# Reading an antibody interface, variant by variant

The starting design is an antibody Fv, a paired heavy and light variable domain, set against the alcohol dehydrogenase iron-type/glycerol dehydrogenase GldA domain-containing protein of Rhodococcus sp. 1168. The target sequence may cover just one domain of that protein.

Target: MKLGPGAVEGLGDVLTDLALERPLLVTDSFMVGNGSADRLVAIIKAAGKSVAVFSKTVPDPTTDSLQAGIDAVKEHQADSVIGFGGGSPMDTAKALAAIPFS

Starting design: VH: EVQLVESGGGLVKPGGSLKLSCAASGFTFSNFWMSWVRQTPEKRLEWVAMISNDGDATYYPDSVKGRFTISRDNAKNTLYLQMSSLRSEDTAMYYCARFMLMLGFDYWGQGTLVTVSS VL: DIQMTQSPASQSASLGESVTITCLASQTISIHLAWYQQKPGKSPQLLIYAGSFLEDGVPSRFSGSGSGTKFSFKISSLQAEDFVSYYCQQFYTRPMTFGGGTKLEIK

Predicted starting complex, target first:
């Protein structure tokens, strides 16, 4: 799942409609630092979901950076990935995209 | 350690019904999507059902849709497969499998044999 | 539906040799491909996920590569316990589909 600008308000309903309970939020240090990631986490938690954050994204994901994303998926026992922010988080989220959403 | 133990297989005539169970232990069962995968006598592997963490969403391939129902009881750590209108082509070893995002089916049970024969 | 074409269906090899098994997807599956080992009388076990990552506890003589439509699985320095069956599987989209399998036999 990818989250573009301005789509945050409906996220709890989307997760519920797709039967997703354990999203991993894939973002960058800019969105963490400016509080946008925290706001999105709050929306997800208010919908009754268990969320974790992965913010170690880089431009042009590598094997090592993709491994770190997969490790975060495993640690959280994530059932979904939400990309939020610039190109690096979106590229990472695309690589991590899950079969249950197709 | 993760364990998945299937039961309920047996011999059934065409048109009959059978309910399979899978007892899960060694992990937080309610955190995972679960699946049934079968292996035919010809050794082909076929996915047959998938269920979300709390059971709100279920998915089936066309070959079993309308005949099979996957369900779960998270209080009992148990996955089920209700099979009806069974056909000879449903003869297979049925495996319970845990789905992990990016990994696929990372743990499988030992399987339970279903034979559909006159 | 995505068809997975696995080749070869069977392969003979000697201890210490290397073998390569291929899976071809009928349309792109990105990196969402797993490789399983199945010993006789046992269930499949995950070896490689996301095309190239080794599951914990899997010996380093196993490797995977590829993305998109063509994927390769290699066993270097074959051991006696490696002469069993192998399957690829895509988990990019439903229905999830498996390759036809490869039975590896000792020469």
């Amino acid at each position: 799942m990818k989250l573009g600008p301005g789509a945050v308000e409906g996220l709890g309903d989307v997760l519920t409609d797709l039967a997703l309970e354990r999203p991993l939020l894939v973002t960058d240090s800019f969105m963490v630092g400016n509080g946008s990631a925290d706001r999105l986490v709050a929306i997800i938690k208010a919908a009754g979901k268990s969320v974790a954050v992965f913010s170690k994204t880089v431009p042009d994901p590598t094997t090592d950076s993709l491994q770190a994303g997969i490790d975060a998926v495993k640690e959280h026992q994530a059932d979904s990935v939400i990309g939020f922010g610039g190109g690096s988080p979106m590229d990472t989220a695309k690589a991590l995209a899950a079969i249950p959403f197709s | 350690e993760v364990q998945l133990v299937e039961s309920g297989g047996g011999l059934v005539k065409p048109g009959g019904s059978l309910k399979l169970s899978c007892a899960a232990s060694g992990f937080t069962f309610s955190n995972f999507w679960m699946s049934w995968v079968r292996q035919t006598p010809e050794k082909r592997l076929e996915w047959v059902a998938m269920i979300s963490n709390d059971g709100d969403a279920t998915y089936y391939p066309d070959s079993v849709k309308g005949r099979f129902t996957i369900s779960r009881d998270n209080a009992k750590n148990t996955l089920y497969l209700q099979m009806s209108s069974l056909r000879s082509e449903d003869t297979a070893m049925y495996y319970c499998a845990r789905f992990m995002l990016m990994l696929g089916f990372d743990y499988w049970g030992q399987g339970t044999l279903v034979t559909v024969s006159s | 539906d995505i068809q997975m074409t696995q080749s070869p269906a069977s392969q003979s090899a000697s201890l210490g040799e290397s073998v390569t098994i291929t899976c071809l997807a009928s349309q792109t599956i990105s990196i969402h491909l797993a490789w399983y080992q199945q010993k006789p009388g046992k269930s499949p076990q995950l070896l490689i996920y996301a095309g190239s990552f080794l599951e914990d506890g899997v010996p380093s003589r196993f490797s995977g590569s590829g993305s998109g439509t063509k994927f390769s699985f290699k066993i270097s320095s074959l051991q006696a316990e490696d002469f069993v069956s192998y399957y690829c599987q895509q988990f990019y989209t439903r229905p999830m589909t498996f390759g036809g399998g490869t039975k590896l036999e000792i020469k």

Numbering runs sequentially along each chain. Binder residues are marked heavy or light, and all others belong to the target.

Heavy CDR-H3 lies across the target's helical residues I70, V73, K74 and L96 and reaches its loop at I99 and P100. Heavy CDR-H1 and CDR-H2 meet a polar patch of E21, R22, Q77 and D79. The light chain covers the helix from T63 to I70 and the stretch from A97 to P100.

Every structure and outcome here is computed, and none is measured.

## 1. Heavy F99Y

Problem: Is predicted binding better after heavy F99Y?

Solution: Not better; about the same. In CDR-H3, heavy F99 packs against target I99 and P100. Tyrosine keeps the aromatic ring and the I99 contact, which seems sufficient even without P100. The starting design remains the running best.

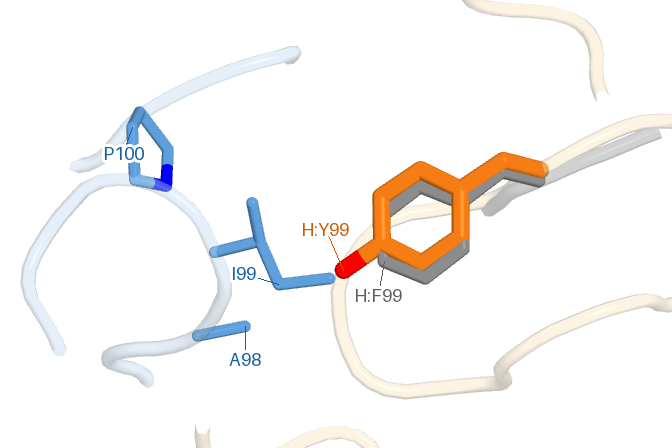
Heavy F99Y beside target A98, I99 and P100, with the old side chain gray, the new one orange and target residues blue. Here and below, any dashes link polar atoms that lie close in one sampled model; only those that persist from model to model count as bonds in the text.

## 2. Heavy N53Y and light H32L

Problem: Estimate whether heavy N53Y with light H32L improves, impairs or maintains binding.

Solution: It likely impairs it severely. Heavy N53 hydrogen-bonds to target D79 and rests against E21, while light H32 bonds to the backbone of A97. Tyrosine is much bulkier than asparagine, and leucine's side chain cannot hydrogen-bond. The variant has no reliable placement on the target, and either change could be responsible. Both are dropped.

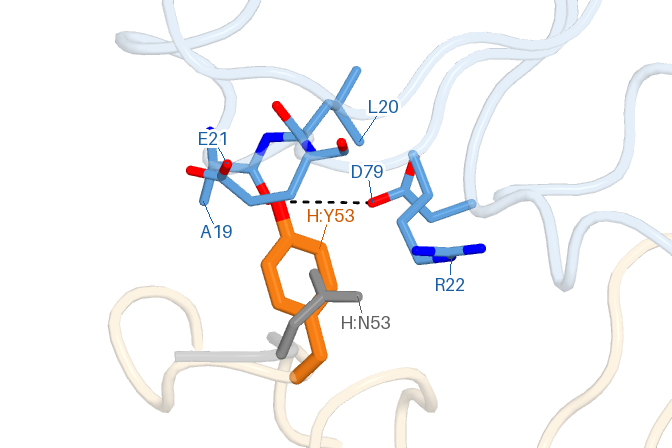
Heavy N53Y near target E21, R22 and D79.

## 3. Heavy F99I

Problem: What is your verdict on heavy F99I: a help, a hindrance or neither?

Solution: A major hindrance, as modelled. Isoleucine is hydrophobic too, but the complex no longer settles into a dependable arrangement. Since tyrosine is tolerated, target I99 probably suits a flat ring better than a short, branched chain. Phenylalanine stays.

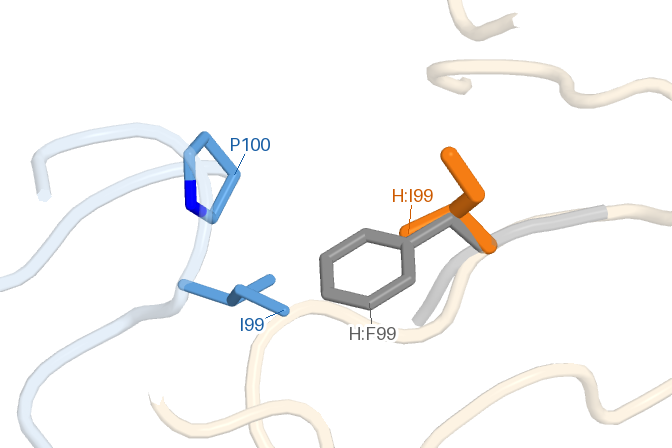
Heavy F99I, laid onto the earlier design's pose, with target I99 and P100.

## 4. Light R94Y

Problem: How does light R94Y affect recognition of the target?

Solution: Predicted recognition looks essentially the same. Arginine's hydrogen bonds from CDR-L3 to the backbone of target I99 and P100 give way to tyrosine packing on I99. Elsewhere, light Y49 and Y92 gain hydrogen bonds while heavy L101 and light F91 lose some packing. The trades appear to cancel, and the change is not kept.

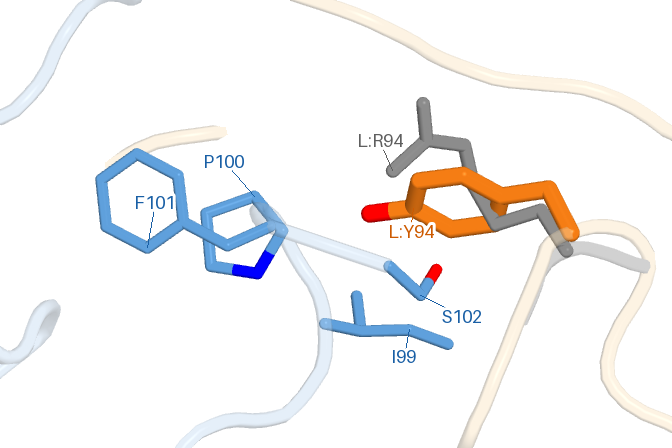
Light R94Y beside target I99, P100, F101 and S102.

## 5. Light F91H

Problem: Would ordering light F91H give me a better binder than I have now?

Solution: No, a far worse one is predicted. Light F91, in CDR-L3, lies against target I99. Histidine is smaller and more polar, plausibly a poor partner for that hydrocarbon side chain, and the variant's position on the target becomes uncertain. Phenylalanine stays.

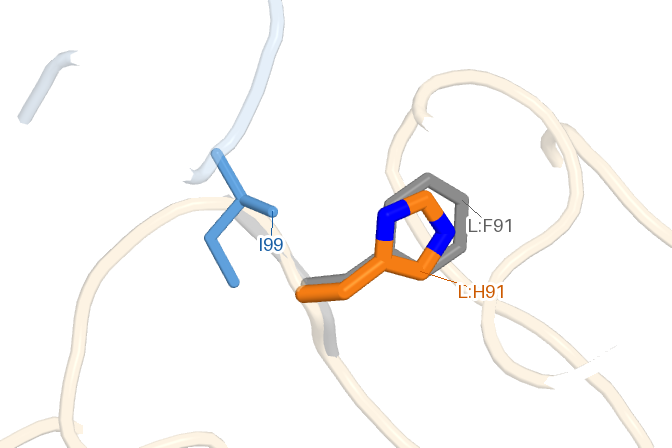
Light F91H, laid onto the earlier design's pose, with target I99.

## 6. Heavy M102V and light H32A

Problem: Rank heavy M102V with light H32A against the running best: which binds more strongly?

Solution: The variant is predicted to be stronger. Valine keeps methionine's contacts with target I70 and L96 using a shorter, less flexible side chain. In CDR-L1, alanine gives up histidine's bond to A97 and packs on A98, while light Y49 gains a hydrogen bond to K74. Smaller residues may allow a closer fit, though neither change can be credited alone. Both enter the running best.

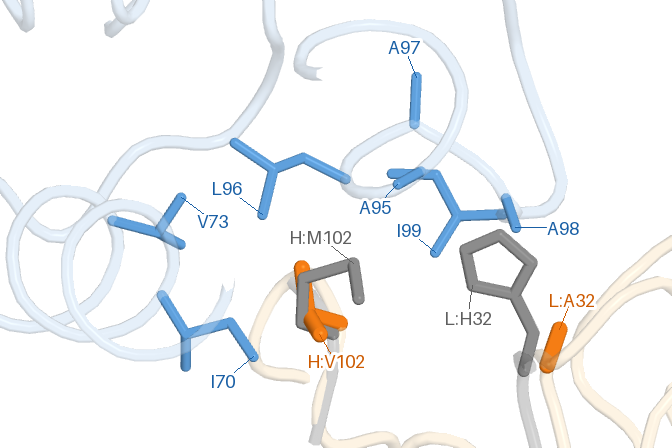
Heavy M102V and light H32A with target I70, L96, A97 and A98.

## 7. Light Y49E

Problem: Is predicted binding better after light Y49E?

Solution: No, it is much worse. This framework tyrosine both covers target I70 and hydrogen-bonds to K74. Glutamate could in principle pair with the lysine, but no trustworthy complex emerges. Replacing the ring beside I70 with a charge is a likely reason. Tyrosine stays.

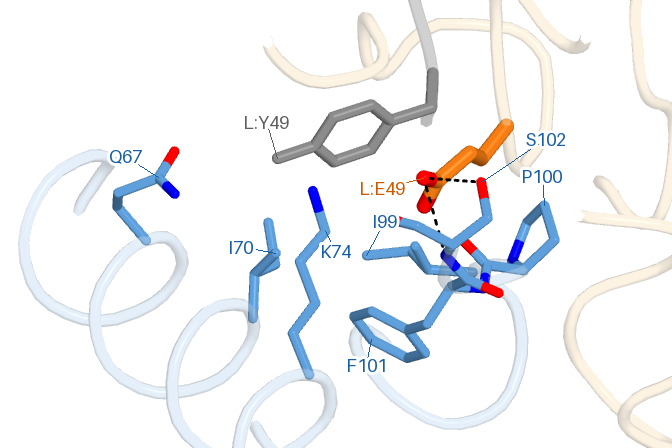
Light Y49E with target Q67, I70 and K74.

## 8. Light F91K

Problem: Estimate whether light F91K improves, impairs or maintains binding.

Solution: It likely impairs it badly. Where phenylalanine packs on target I99, lysine only grazes I99 and P100. Together with the histidine result, this suggests the site needs a broad, nonpolar surface. The change is discarded.

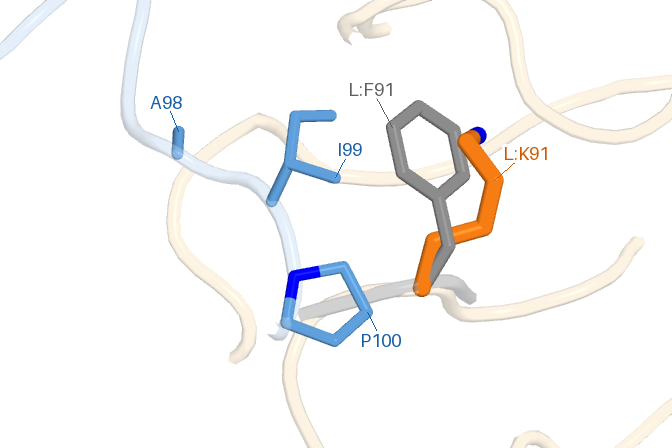
Light F91K beside target A98, I99 and P100.

## 9. Heavy N53K and light R94Y

Problem: Is heavy N53K with light R94Y a help, a hindrance or neither?

Solution: A large predicted hindrance, with no dependable binding geometry. Light R94 only brushes target P100 and F101 in the running best, and tyrosine there was neutral earlier. Suspicion therefore falls on losing heavy N53 and its bond to D79, although this pair cannot establish that. Neither change is kept.

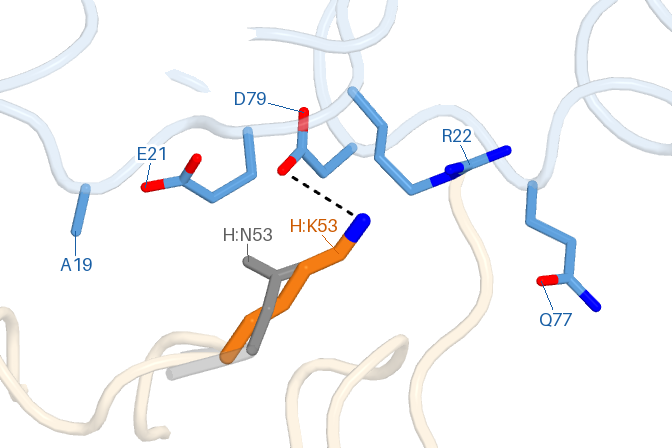
Heavy N53K near target E21, R22, Q77 and D79.

## 10. Light T93S and light R94K

Problem: How do light T93S and light R94K together affect recognition?

Solution: Modelled recognition is essentially unchanged. Both old and new residues merely skim the target's tail around P100 and F101. These conservative swaps probably have little to disturb, and the running best stands.

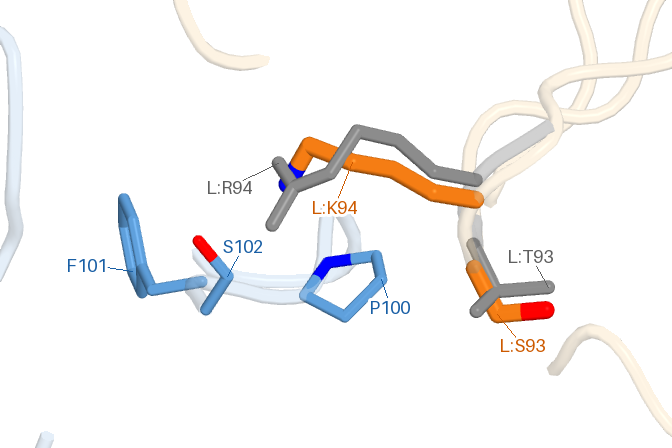
Light T93S and R94K beside target P100, F101 and S102.

## 11. Heavy D56R and light I31L

Problem: Would ordering heavy D56R with light I31L give me a better binder?

Solution: Yes, a better one is predicted. Heavy D56, in CDR-H2, hardly reaches target A19. The longer, positive arginine forms a salt bridge with E21, bonds to the T16 backbone and packs on T16 and A19, though it also approaches the positive K49. Light 31 goes from grazing A95 to making no steady contact. Arginine is the likelier source of the gain, but it is not tested alone. Both changes carry forward.

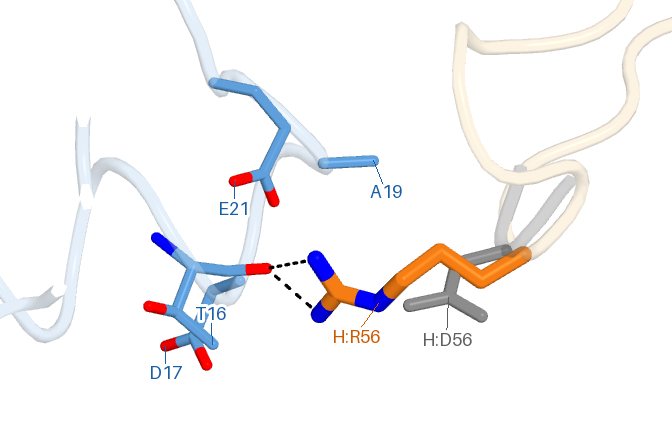
Heavy D56R with target T16, D17, A19 and E21.

## 12. Heavy F32A and heavy F99M

Problem: Rank heavy F32A with heavy F99M against the running best.

Solution: The running best is predicted to bind far more strongly. The variant removes two rings, heavy F32 against target Q77 and heavy F99 against I99, and cannot be placed with confidence. This fits a preference for an aromatic at heavy 99, but the alanine could equally be responsible. Both rings stay.

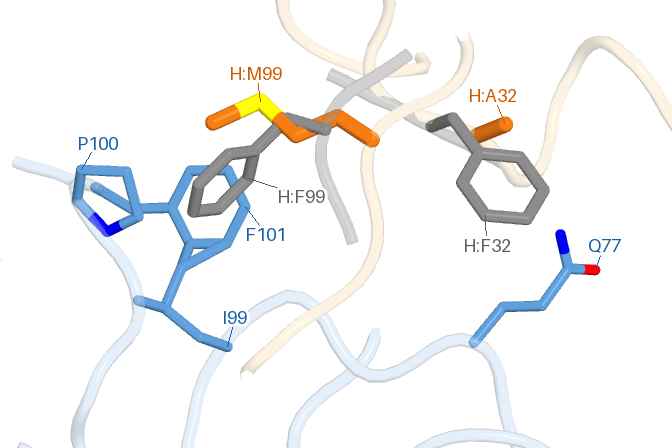
Heavy F32A and F99M with target Q77, I99, P100 and F101.

## 13. Heavy L103D and light F53S

Problem: Is predicted binding better after heavy L103D with light F53S?

Solution: No, it is worse. Aspartate keeps leucine's contact with target K74 and adds a salt bridge. In CDR-L2, serine bonds to Q67 but gives up phenylalanine's packing across T63, L66, Q67 and I70. Heavy V102 also loses I70. The new polar contacts apparently do not repay uncovering the helix, so the pair is dropped.

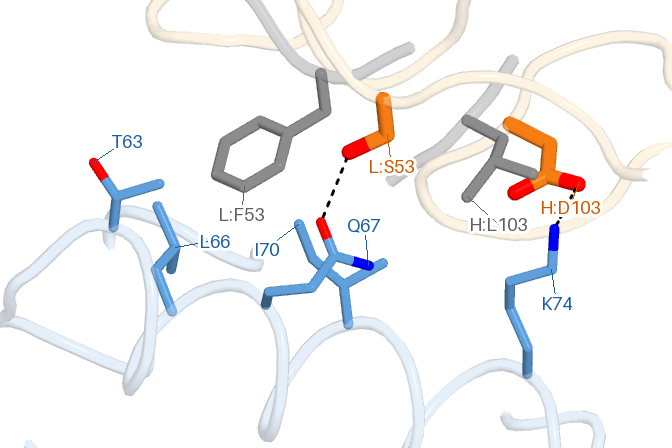
Heavy L103D and light F53S with target T63, L66, Q67, I70 and K74.

## 14. Heavy D54K

Problem: Estimate whether heavy D54K improves, impairs or maintains binding.

Solution: It likely improves it. Heavy D54, in CDR-H2, holds a negative charge close to target E21. Lysine packs against that glutamate and forms a salt bridge. Heavy R56 loses its bond to T16, and light Y49 regains its bond to K74. Turning repulsion into attraction is the natural explanation for the gain, and the variant becomes the running best.

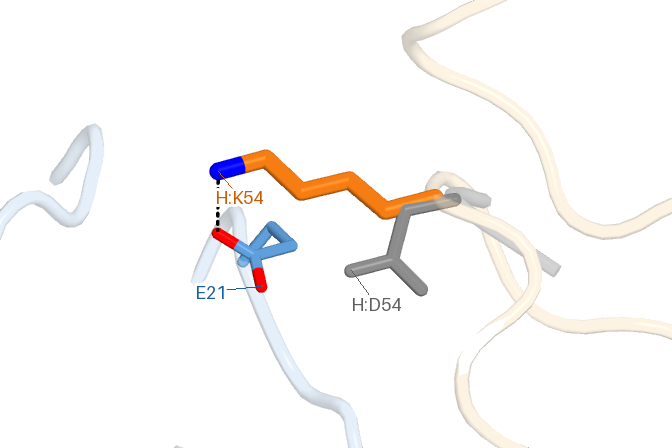
Heavy D54K beside target E21.

## 15. Heavy N53K

Problem: What is your verdict on heavy N53K by itself: a help, a hindrance or neither?

Solution: A severe hindrance in the prediction. Lysine replaces asparagine's hydrogen bond to target D79 with a salt bridge and bonds to the Q77 backbone. However, it also brings its charge close to R22, and heavy N31 loses its bond to that arginine. Every variant with a larger residue here fares badly, suggesting a tight site, with repulsion an added cost for lysine. Asparagine stays.

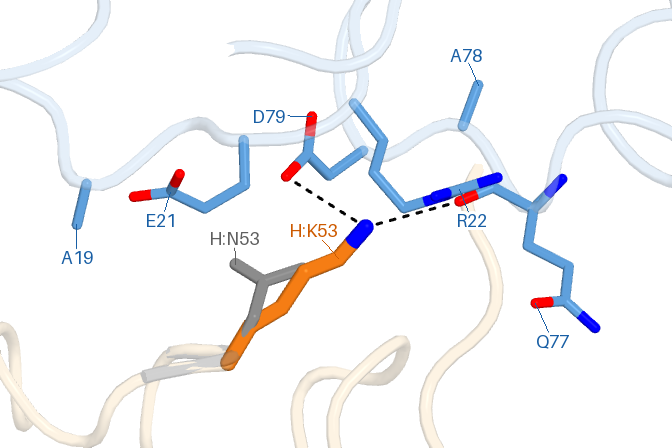
Heavy N53K among target E21, R22, Q77 and D79.

## 16. Heavy M100L and heavy V102M

Problem: How does heavy M100L with heavy V102M affect recognition?

Solution: Predicted recognition is about the same. Leucine packs on target K74 and Q77, where methionine only brushes K74. At heavy 102, the restored methionine keeps I70 and L96 and trades V73 for A97. Heavy L101 and light F91 lose some packing, so contact seems to be redistributed without net benefit. Neither change is adopted.

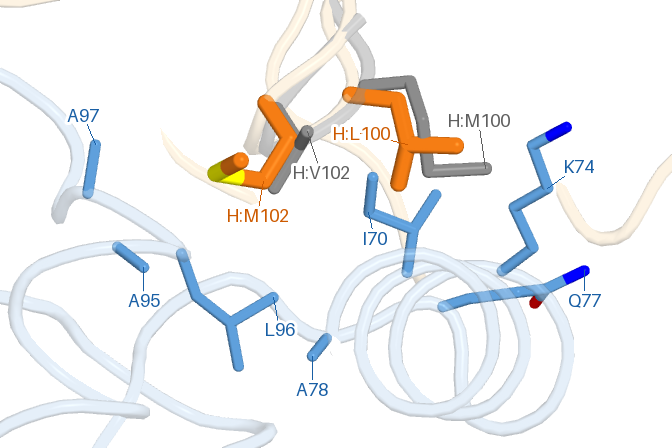
Heavy M100L and V102M with target I70, K74, Q77, L96 and A97.

## 17. Light A32S and light F53Y

Problem: Would ordering light A32S with light F53Y give me a better binder?

Solution: No, an equivalent one is expected. Serine touches target A98 more lightly than alanine does, while light F91 picks up packing there. Tyrosine loses T63 but still covers Q67 and I70. Keeping one residue small and the other aromatic seems to preserve the fit. The running best stands.

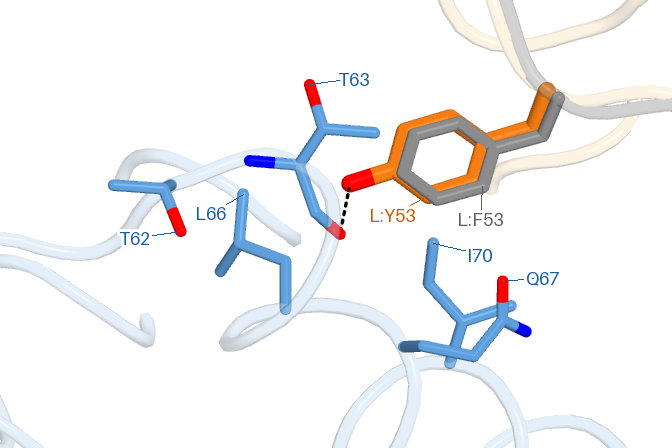
Light F53Y with target T63, L66, Q67 and I70.

## 18. Heavy N31W

Problem: Rank heavy N31W against the running best: which binds more strongly?

Solution: The running best, according to the prediction. In CDR-H1, asparagine hydrogen-bonds to target R22 and Q77. Tryptophan packs against both but makes neither bond. This polar patch appears to favor hydrogen bonding over bulk, so asparagine stays.

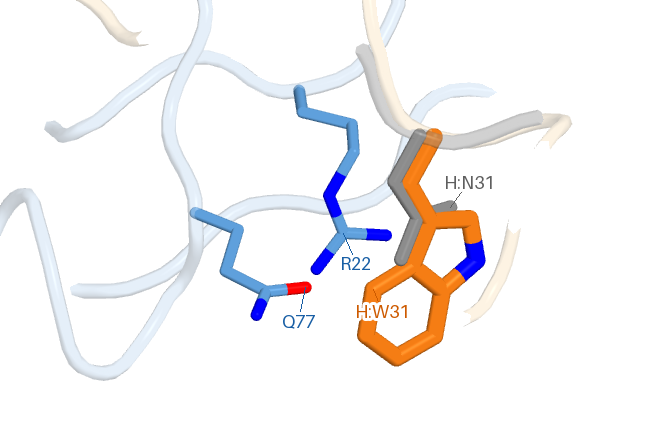
Heavy N31W beside target R22 and Q77.

## The final design

The best design overall is variant 14, which carries heavy D54K, D56R and M102V with light I31L and H32A. Its interface is confidently modelled, and its predicted binding is far better than that of the starting design.

Final design: VH: EVQLVESGGGLVKPGGSLKLSCAASGFTFSNFWMSWVRQTPEKRLEWVAMISNKGRATYYPDSVKGRFTISRDNAKNTLYLQMSSLRSEDTAMYYCARFMLVLGFDYWGQGTLVTVSS VL: DIQMTQSPASQSASLGESVTITCLASQTISLALAWYQQKPGKSPQLLIYAGSFLEDGVPSRFSGSGSGTKFSFKISSLQAEDFVSYYCQQFYTRPMTFGGGTKLEIK

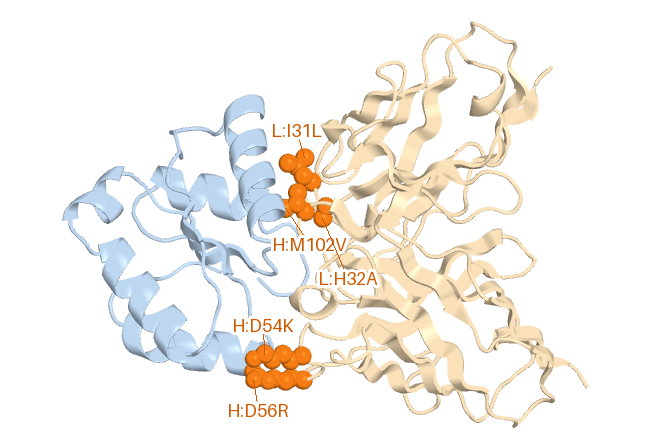
The whole final complex, with the target pale blue, the binder pale orange and side chains that differ from the start as orange spheres.

## What this target wants

The predictions favor nonpolar cover for the target's hydrophobic surface. Target I99 suits phenylalanine at light 91 and phenylalanine or tyrosine at heavy 99. Around I70, they favor tyrosine at light 49, an aromatic at light 53 and valine or methionine at heavy 102. Heavy L101 spans V73 to I99, though no variant tests it. A small residue at light 32 fits beside A98, while light 93 and 94 tolerate some variation.

At the polar patch, the predictions favor positive charge facing target E21, most clearly lysine at heavy 54 and probably arginine at heavy 56. They also favor compact asparagines at heavy 31 and 53, which hydrogen-bond to R22, Q77 and D79.

They disfavor negative charge beside E21, lysine beside R22, bulky replacements for those asparagines, and exchanging the rings on I70 or I99 for polar or smaller side chains. A new salt bridge appears to pay only when the surrounding packing and charges suit it.